The target was a methyltransferase from Bacillales.

Target sequence: MNHWHTRFQTENYVYGKEANAFLTEFQKEIKVTGDVLAIAEGEGRNAVYLAEQGMNVTAWDYAESGLAKINKLAEERGVVVSTELVDLKEANWSKAKWDEIVCIFGHFPVELRKRTLQGIKEAVKPGGYYLTEVYSHYQIPYKSGGPKDLNFLYTPEEFLQNFADWQIIHFFMGEVVRHEGELHNGLSHVIQFVGKKPVE

Starting nanobody, numbered sequentially along its chain: QVQLQESGGGLVQAGGSLRLSCAASGSTFTFNWVGWYRQAPGKLRELVAAILSNGNTSYADSVKGRFTISRDNAKNTVYLQMNSLKAEDTAVYYCNAINVRGRLIGSYWGQGTQVTVSS

The two are predicted to dock like this:
């Protein structure tokens, strides 16, 4: 049963309509342009923000009701986002296609995460970026959102292992306060990572 | 407070060797990741080599076979052995060390050391 499809069927935006705070701060600093992929996008708050910044945005999600909400929010904001129904278990990653890939609070089991991170590394162009904010493995007691199963929560070591050969632009783990709709609200424990793929 | 200091740079003839050191002070912990970066005038900073706490290493294609990264945990020092140096290796070299400290991440940079390779 697609838990996310059920969650997104309501008219309200469960995670709000405003972009993730880390994403908005980082994009202001680097001003990436071109083709951007947002994976596990959900209701469109981040993809629509990126499109408002002038990027060519594609959003992947595997819940049809989420994709419908992305399209509606994009229309409300006067921007275009290309939506695709993609189950990451079945994803086909293109080589060197994206100037940036973004994953905000995308939580998957460990084995799918390994495959997804490798796919991301292949699909980012040389000199391009991967940007993510996710709950750390310390999150469960915080009650501010996120999975209750450690298998879906991130460790800092997995970023270092998977991206040891990339430039590490930003890497943070710790407490933040987030106000991102009903389900991401309050004190949280997160990991933030930005990597830049080598040009050679 | 943790501080990193690079040393071992200097002027060297093409084909020669240098050994850079990145020494940490103010800490008794082993870093999870240490990377050497370099930046030539007018160019962007690039990652040259990295070493994980488990001993795994990685290298930029331009230096594979010529450079070796290693660590001495007793001295809190990471080395970059640079052999068969070429003019294009001329740059300021920086180390960056990252540690997972309980529930937090520390990231530390040195001030850099100049390497100049003459023909």
């Amino acid at each position: 049963m697609n838990h996310w499809h059920t969650r997104f069927q309501t008219e309200n935006y469960v995670y709000g309509k405003e972009a993730n705070a880390f994403l908005t701060e980082f994009q202001k600093e680097i001003k990436v342009t071109g083709d951007v992929l947002a994976i596990a996008e959900g209701e469109g708050r981040n993809a629509v923000y990126l499109a408002e910044q002038g990027m060519n945005v594609t959003a992947w999600d595997y819940a049809e009701s989420g994709l419908a909400k992305i399209n509606k929010l994009a229309e409300e904001r006067g921007v275009v986002v290309s939506t695709e129904l993609v189950d990451l278990k079945e994803a086909n990653w293109s080589k060197a296609k994206w100037d940036e890939i973004v994953c905000i609070f995308g939580h998957f089991p460990v084995e799918l995460r390994k495959r997804t991170l490798q796919g991301i590394k292949e699909a980012v162009k040389p000199g391009g970026y991967y940007l993510t904010e996710v709950y750390s493995h310390y999150q469960i007691p915080y009650k501010s959102g996120g999975p209750k199963d450690l298998n879906f929560l991130y460790t800092p070591e997995e970023f270092l292992q998977n991206f040891a050969d990339w430039q590490i632009i930003h890497f943070f783990m710790g407490e933040v306060v987030r106000h991102e709709g009903e389900l991401h609200n309050g004190l949280s424990h997160v990991i933030q990572f930005v990597g830049k793929k080598p040009v050679e | 407070q943790v501080q990193l200091q690079e040393s071992g740079g200097g002027l060297v003839q093409a084909g020669g060797s240098l050994r850079l050191s990145c020494a940490a002070s103010g800490s008794t912990f082993t870093f999870n990741w240490v990377g050497w970066y370099r930046q030539a005038p007018g160019k962007l900073r690039e990652l040259v080599a990295a070493i994980l706490s488990n001993g795994n290493t990685s290298y930029a294609d331009s230096v594979k076979g010529r450079f070796t990264i290693s660590r001495d945990n007793a001295k809190n020092t990471v080395y970059l052995q640079m052999n068969s140096l070429k003019a294009e290796d001329t740059a300021v070299y920086y180390c960056n060390a990252i540690n997972v400290r309980g529930r937090l991440i520390g990231s530390y940079w040195g001030q850099g050391t100049q390497v100049t390779v003459s023909s």

All structures and outcomes described here were predicted computationally, and none was measured in an experiment.

## Variant 1: V100I

The first mutation, V100I, added a methylene group to a valine in the binder's CDR3 loop that rested against target P156. The variant was predicted to bind better and became the working design. Isoleucine kept the P156 contact and also reached target E157 and L160, so the gain probably came from covering more of this helical surface with a similarly branched side chain.

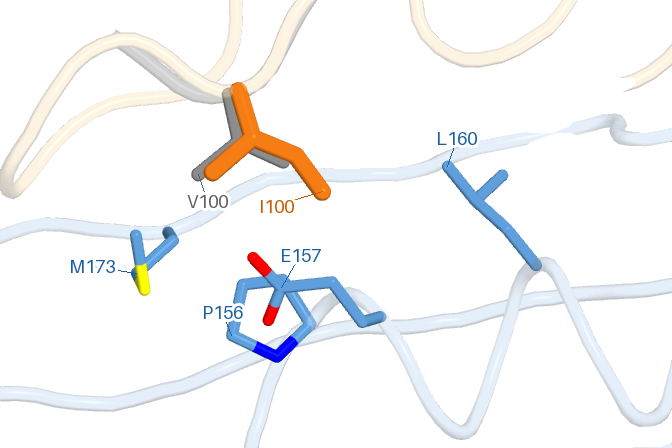
V100I, with the old side chain in gray, the new one in orange, and target P156, E157, L160 and M173 in blue. Throughout, dashed lines are the polar contacts of just the one model drawn; the description keeps to bonds found in a majority of the models.

## Variant 2: W33I

In the binder's CDR1, W33 lay against target L160, A164 and I168 and hydrogen-bonded to the A164 backbone. W33I was predicted to weaken binding greatly, and the working design stayed as it was. The variant could not be placed reliably on the target. A compact aliphatic side chain may have been unable to span the patch that the broad aromatic ring had covered.

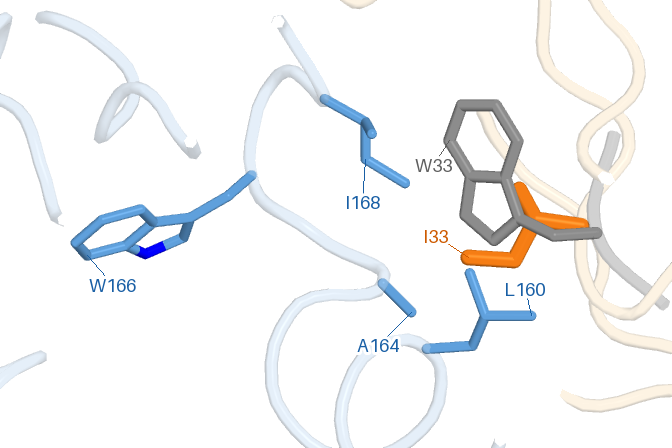
W33I laid onto the working design's pose, near target L160, A164, W166 and I168.

## Variant 3: I105V

I105V shortened a CDR3 residue that nestled against target P156, F171, F172 and M173. This variant was predicted to bind worse and was set aside. Valine touched the same residues, so the contacts alone did not explain the loss, though a smaller side chain plausibly filled this hydrophobic site less fully.

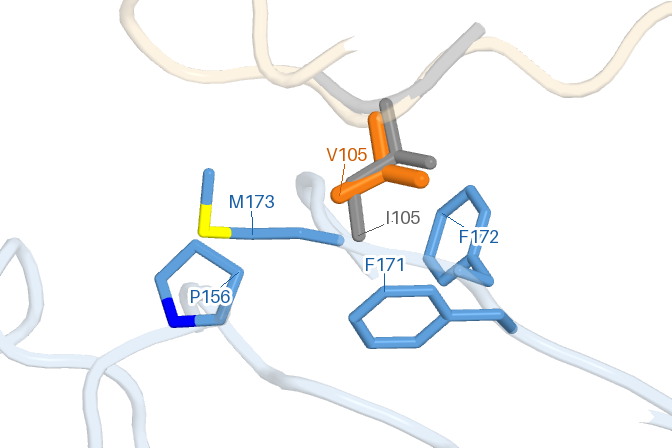
I105V among target P156, F171, F172 and M173.

## Variant 4: I100L

Binder I100, in contact with target P156, E157 and L160, was exchanged for its isomer leucine. Much worse binding was predicted for I100L, so isoleucine stayed. Leucine retained those partners and even added target F171, a reminder that a longer list of contacts need not mean a better fit. Valine and isoleucine both branch at the beta carbon, next to the backbone, and that shape may have helped hold the loop in position.

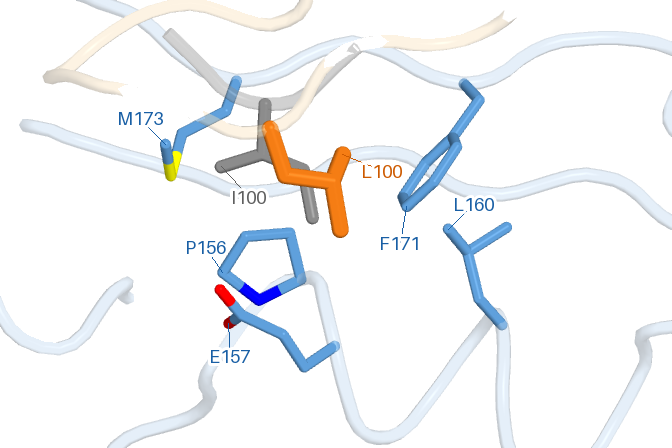
I100L with target P156, E157, L160, F171 and M173.

## Variant 5: S58D

S58D put a negative charge on a binder framework position that touched target D165. The mutation was predicted to weaken binding sharply and was dropped. The new aspartate still sat against D165, making repulsion between the neighboring carboxylates the likely cause.

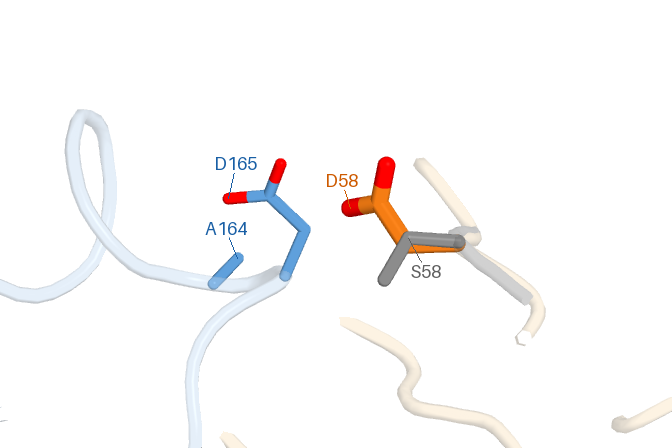
S58D beside target A164 and D165.

## Variant 6: L52F

L52, in the binder's CDR2, leaned on target L160 and A164. With L52F, the nanobody was predicted to bind far worse, and leucine was retained. Phenylalanine kept those contacts and added target Q161, but binder W33 lost its packing and hydrogen bond with A164, and binder L47 lost touch with target W166. The bulkier ring seemed to fit only by displacing other parts of the interface.

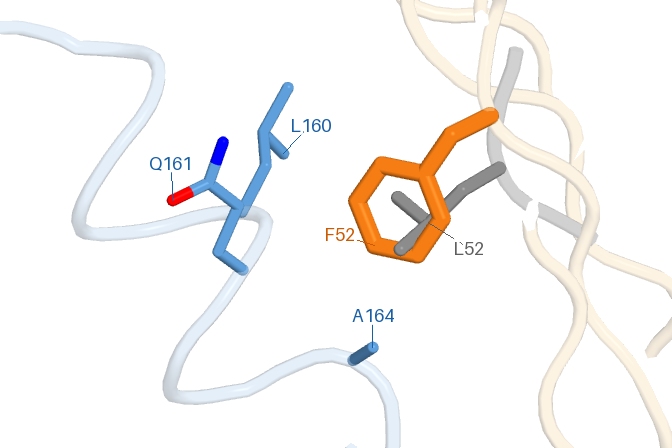
L52F next to target L160, Q161 and A164.

## Variant 7: I105F

I105F introduced an aromatic ring where the binder's isoleucine met target P156, F171, F172 and M173. It was predicted to weaken binding severely and was not kept. The ring held on to F171, F172 and M173 but lost P156. Farther away, binder W33 gave up its packing and hydrogen bond with target A164, and binder L47 left target D165, suggesting that extra bulk here shifted how the whole nanobody sat.

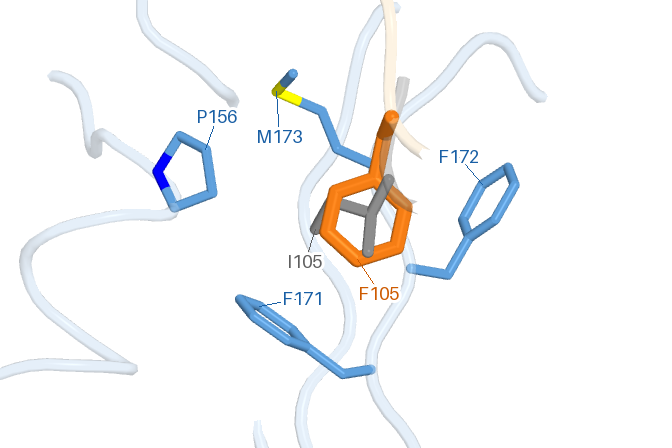
I105F with target P156, F171, F172 and M173.

## Variant 8: I98F

The CDR3 residue I98 sat among target L160, I168 and F171, where helix and strand residues formed a hydrophobic patch. The I98F variant was predicted to bind much worse and was discarded. No dependable model of the complex emerged. Phenylalanine matched the nonpolar character of the site, but its rigid ring was probably too large for the space.

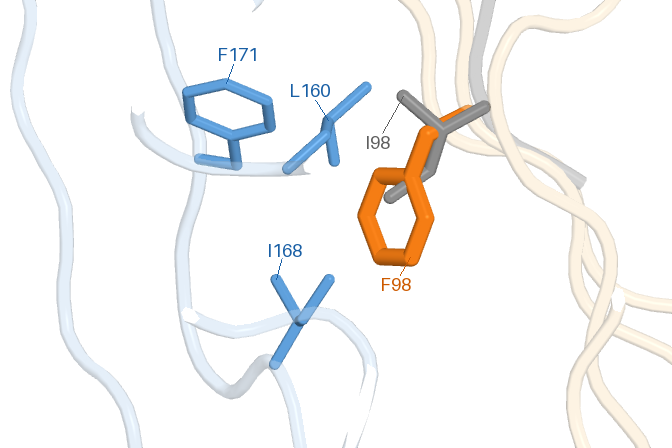
I98F superimposed on the working design's pose, with target L160, I168 and F171.

## Variant 9: L52Y

L52Y placed a tyrosine at the CDR2 position where leucine touched target L160 and A164. Binding was predicted to weaken greatly, leaving the working design unchanged. Tyrosine made no consistent contact with the target, and binder S58 came away from target D165. Together with L52F, this suggested that the position had little room for an aromatic ring.

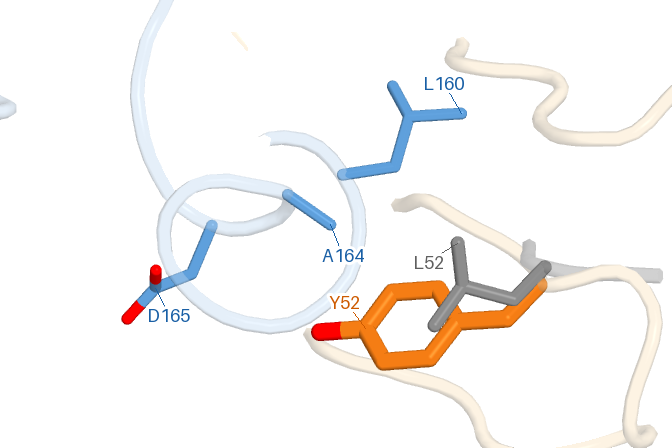
L52Y near target L160, A164 and D165.

## Variant 10: N32T

In CDR1, binder N32 only grazed target L160. N32T was predicted to bind worse and was not carried forward. Threonine nevertheless packed against L160, and binder S62 gained a backbone hydrogen bond with target E200. These gains did not account for the outcome; perhaps asparagine better supported the shape of the loop.

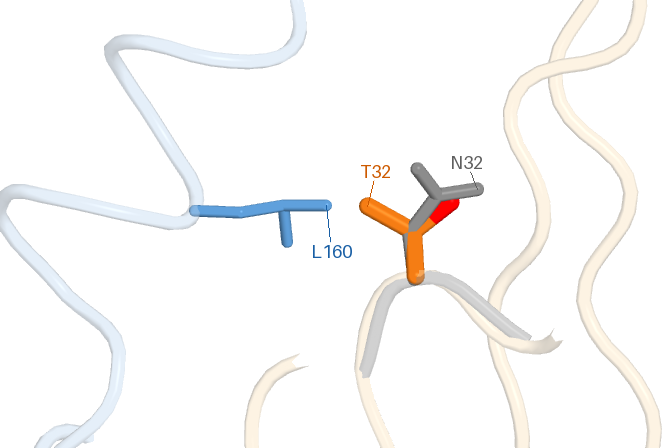
N32T beside target L160.

## Variant 11: I100P

I100P put proline in place of the CDR3 isoleucine that contacted target P156, E157 and L160. The prediction was for far worse binding, so I100 remained. No trustworthy bound arrangement was found. Proline restricts the backbone and lacks an amide hydrogen, so it may have distorted the loop while also offering less reach toward the helix.

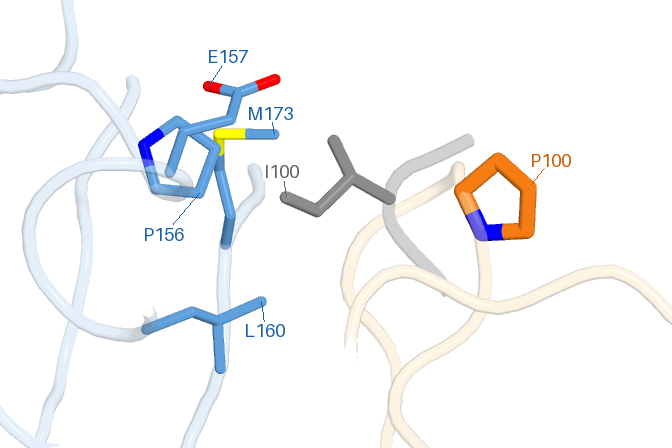
I100P overlaid on the working design's pose, with target P156, E157, L160 and M173.

## Variant 12: W33Y

W33Y substituted a smaller aromatic residue for the binder tryptophan that covered target L160, A164 and I168 and hydrogen-bonded to the A164 backbone. This mutation was predicted to strengthen binding, and the working design became W33Y/V100I. Tyrosine kept the packing partners but not the hydrogen bond. Binder S58 now bonded to the A164 backbone instead, while binder I100 lost contact with L160. Set beside W33I, the result suggested that an aromatic face mattered more here than tryptophan's hydrogen bond, and the smaller ring may have let S58 settle closer.

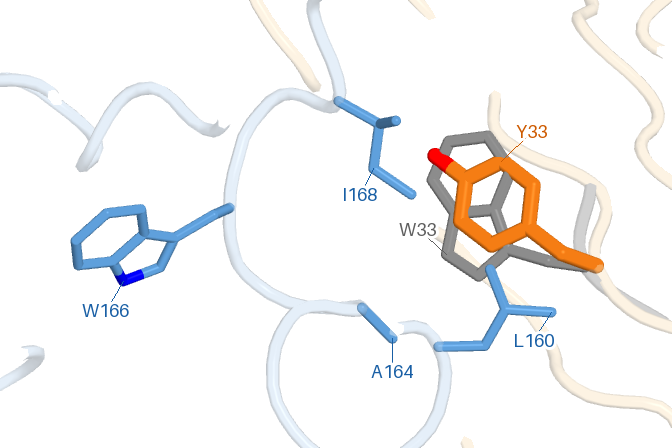
W33Y with target L160, A164, W166 and I168.

## Variant 13: L52D

In the updated working design, binder L52 still rested on target L160 and A164. L52D was predicted to bind much worse and was rejected. Its placement on the target was too uncertain to read contacts from. Aspartate resembles leucine in outline, but burying its charge against nonpolar side chains would probably have been costly.

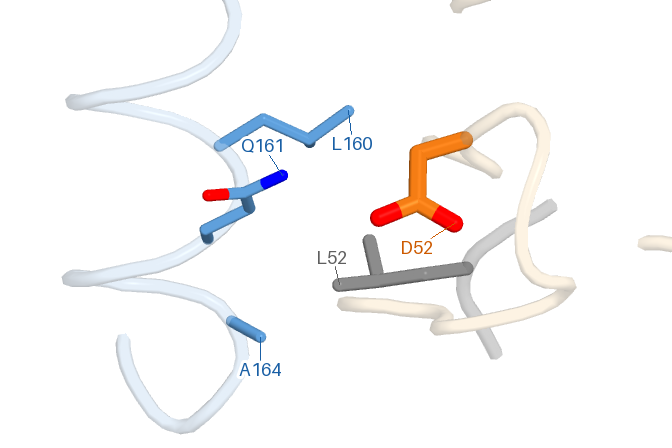
L52D with target L160, Q161 and A164.

## Variant 14: I105L

I105L moved the branch point of the CDR3 side chain lying against target P156, F171, F172 and M173. Predicted binding was essentially unchanged, and the working design kept isoleucine. Leucine met the same partners. Given the losses with valine and phenylalanine, size appeared to matter more than branching here, in contrast to binder position 100.

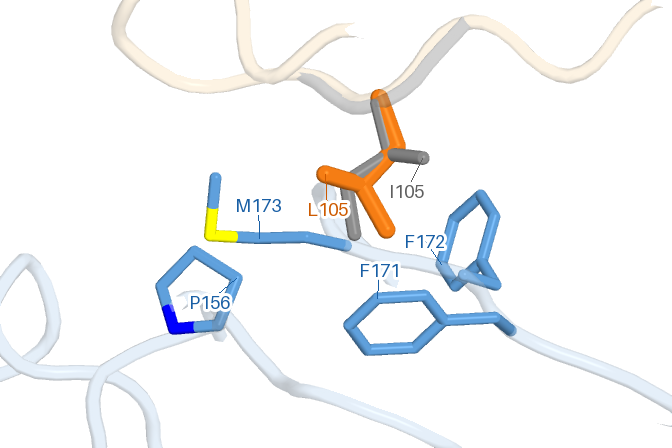
I105L among target P156, F171, F172 and M173.

## Variant 15: L52S

L52S replaced the binder leucine touching target L160 and A164 with a small polar residue. It was predicted to weaken binding greatly and was not adopted. The modelling gave no reliable pose. Serine was probably too short and too polar to cover the patch, which implied that leucine contributed useful hydrophobic packing beyond simply fitting the space.

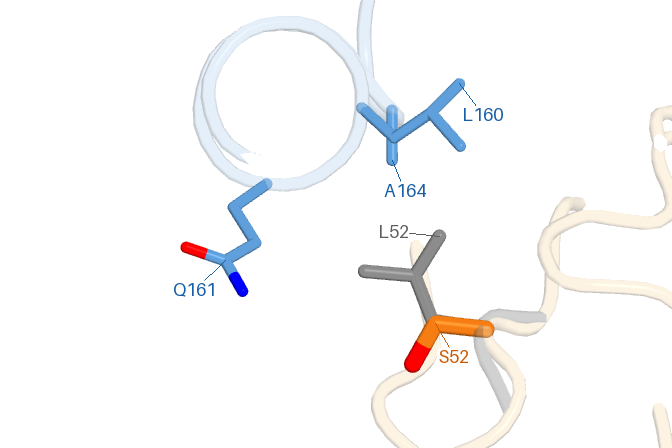
L52S laid onto the working design's pose, near target L160, Q161 and A164.

## What the predictions favored

The best design overall was W33Y/V100I, which was predicted to bind far better than the starting nanobody.

Final sequence: QVQLQESGGGLVQAGGSLRLSCAASGSTFTFNYVGWYRQAPGKLRELVAAILSNGNTSYADSVKGRFTISRDNAKNTVYLQMNSLKAEDTAVYYCNAINIRGRLIGSYWGQGTQVTVSS

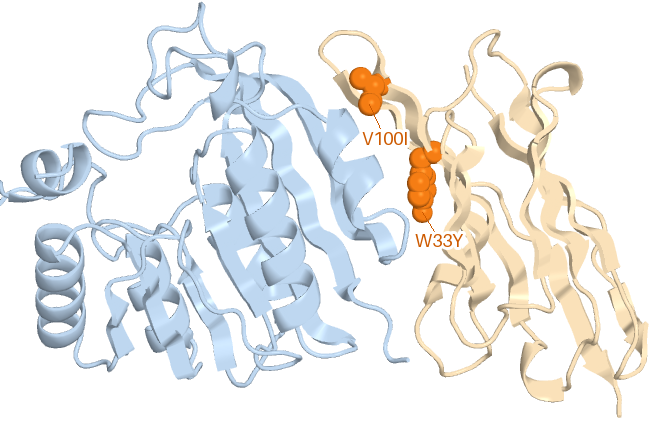
The final complex, with the target in pale blue, the binder in pale orange and the W33Y/V100I side chains as orange spheres.

The predictions favored closely fitted, largely nonpolar side chains over target P156, L160, A164, I168 and F171 to M173. On the binder, that meant an aromatic residue at 33, preferably tyrosine, with leucine at 52 and isoleucine at 98. Position 100 did best with beta-branched isoleucine, whereas 105 accepted either isoleucine or leucine.

Polar contacts surrounded this core. In the binder framework, Y37, R45 and S58 made backbone-mediated hydrogen bonds with target I168, Q167 and A164, respectively, and L47 lay along target D165 to Q167. Binder D61 and S62 bonded with target E200, despite the like charges of binder E46 and D61 nearby. In CDR3, G102 and R103 engaged target Y138, Y142 and H189. Of these binder positions only 58 was varied, so the preferences of the others remained untested.

The predictions disfavored aromatic bulk at binder positions 52, 98 and 105, small or charged polar residues at 52, and a negative charge at 58 beside target D165. They also went against isoleucine at 33, proline at 100 and threonine at 32. Even I100L and I105V were predicted to weaken binding, so this surface appeared to need the right size and shape at each position as well as hydrophobicity.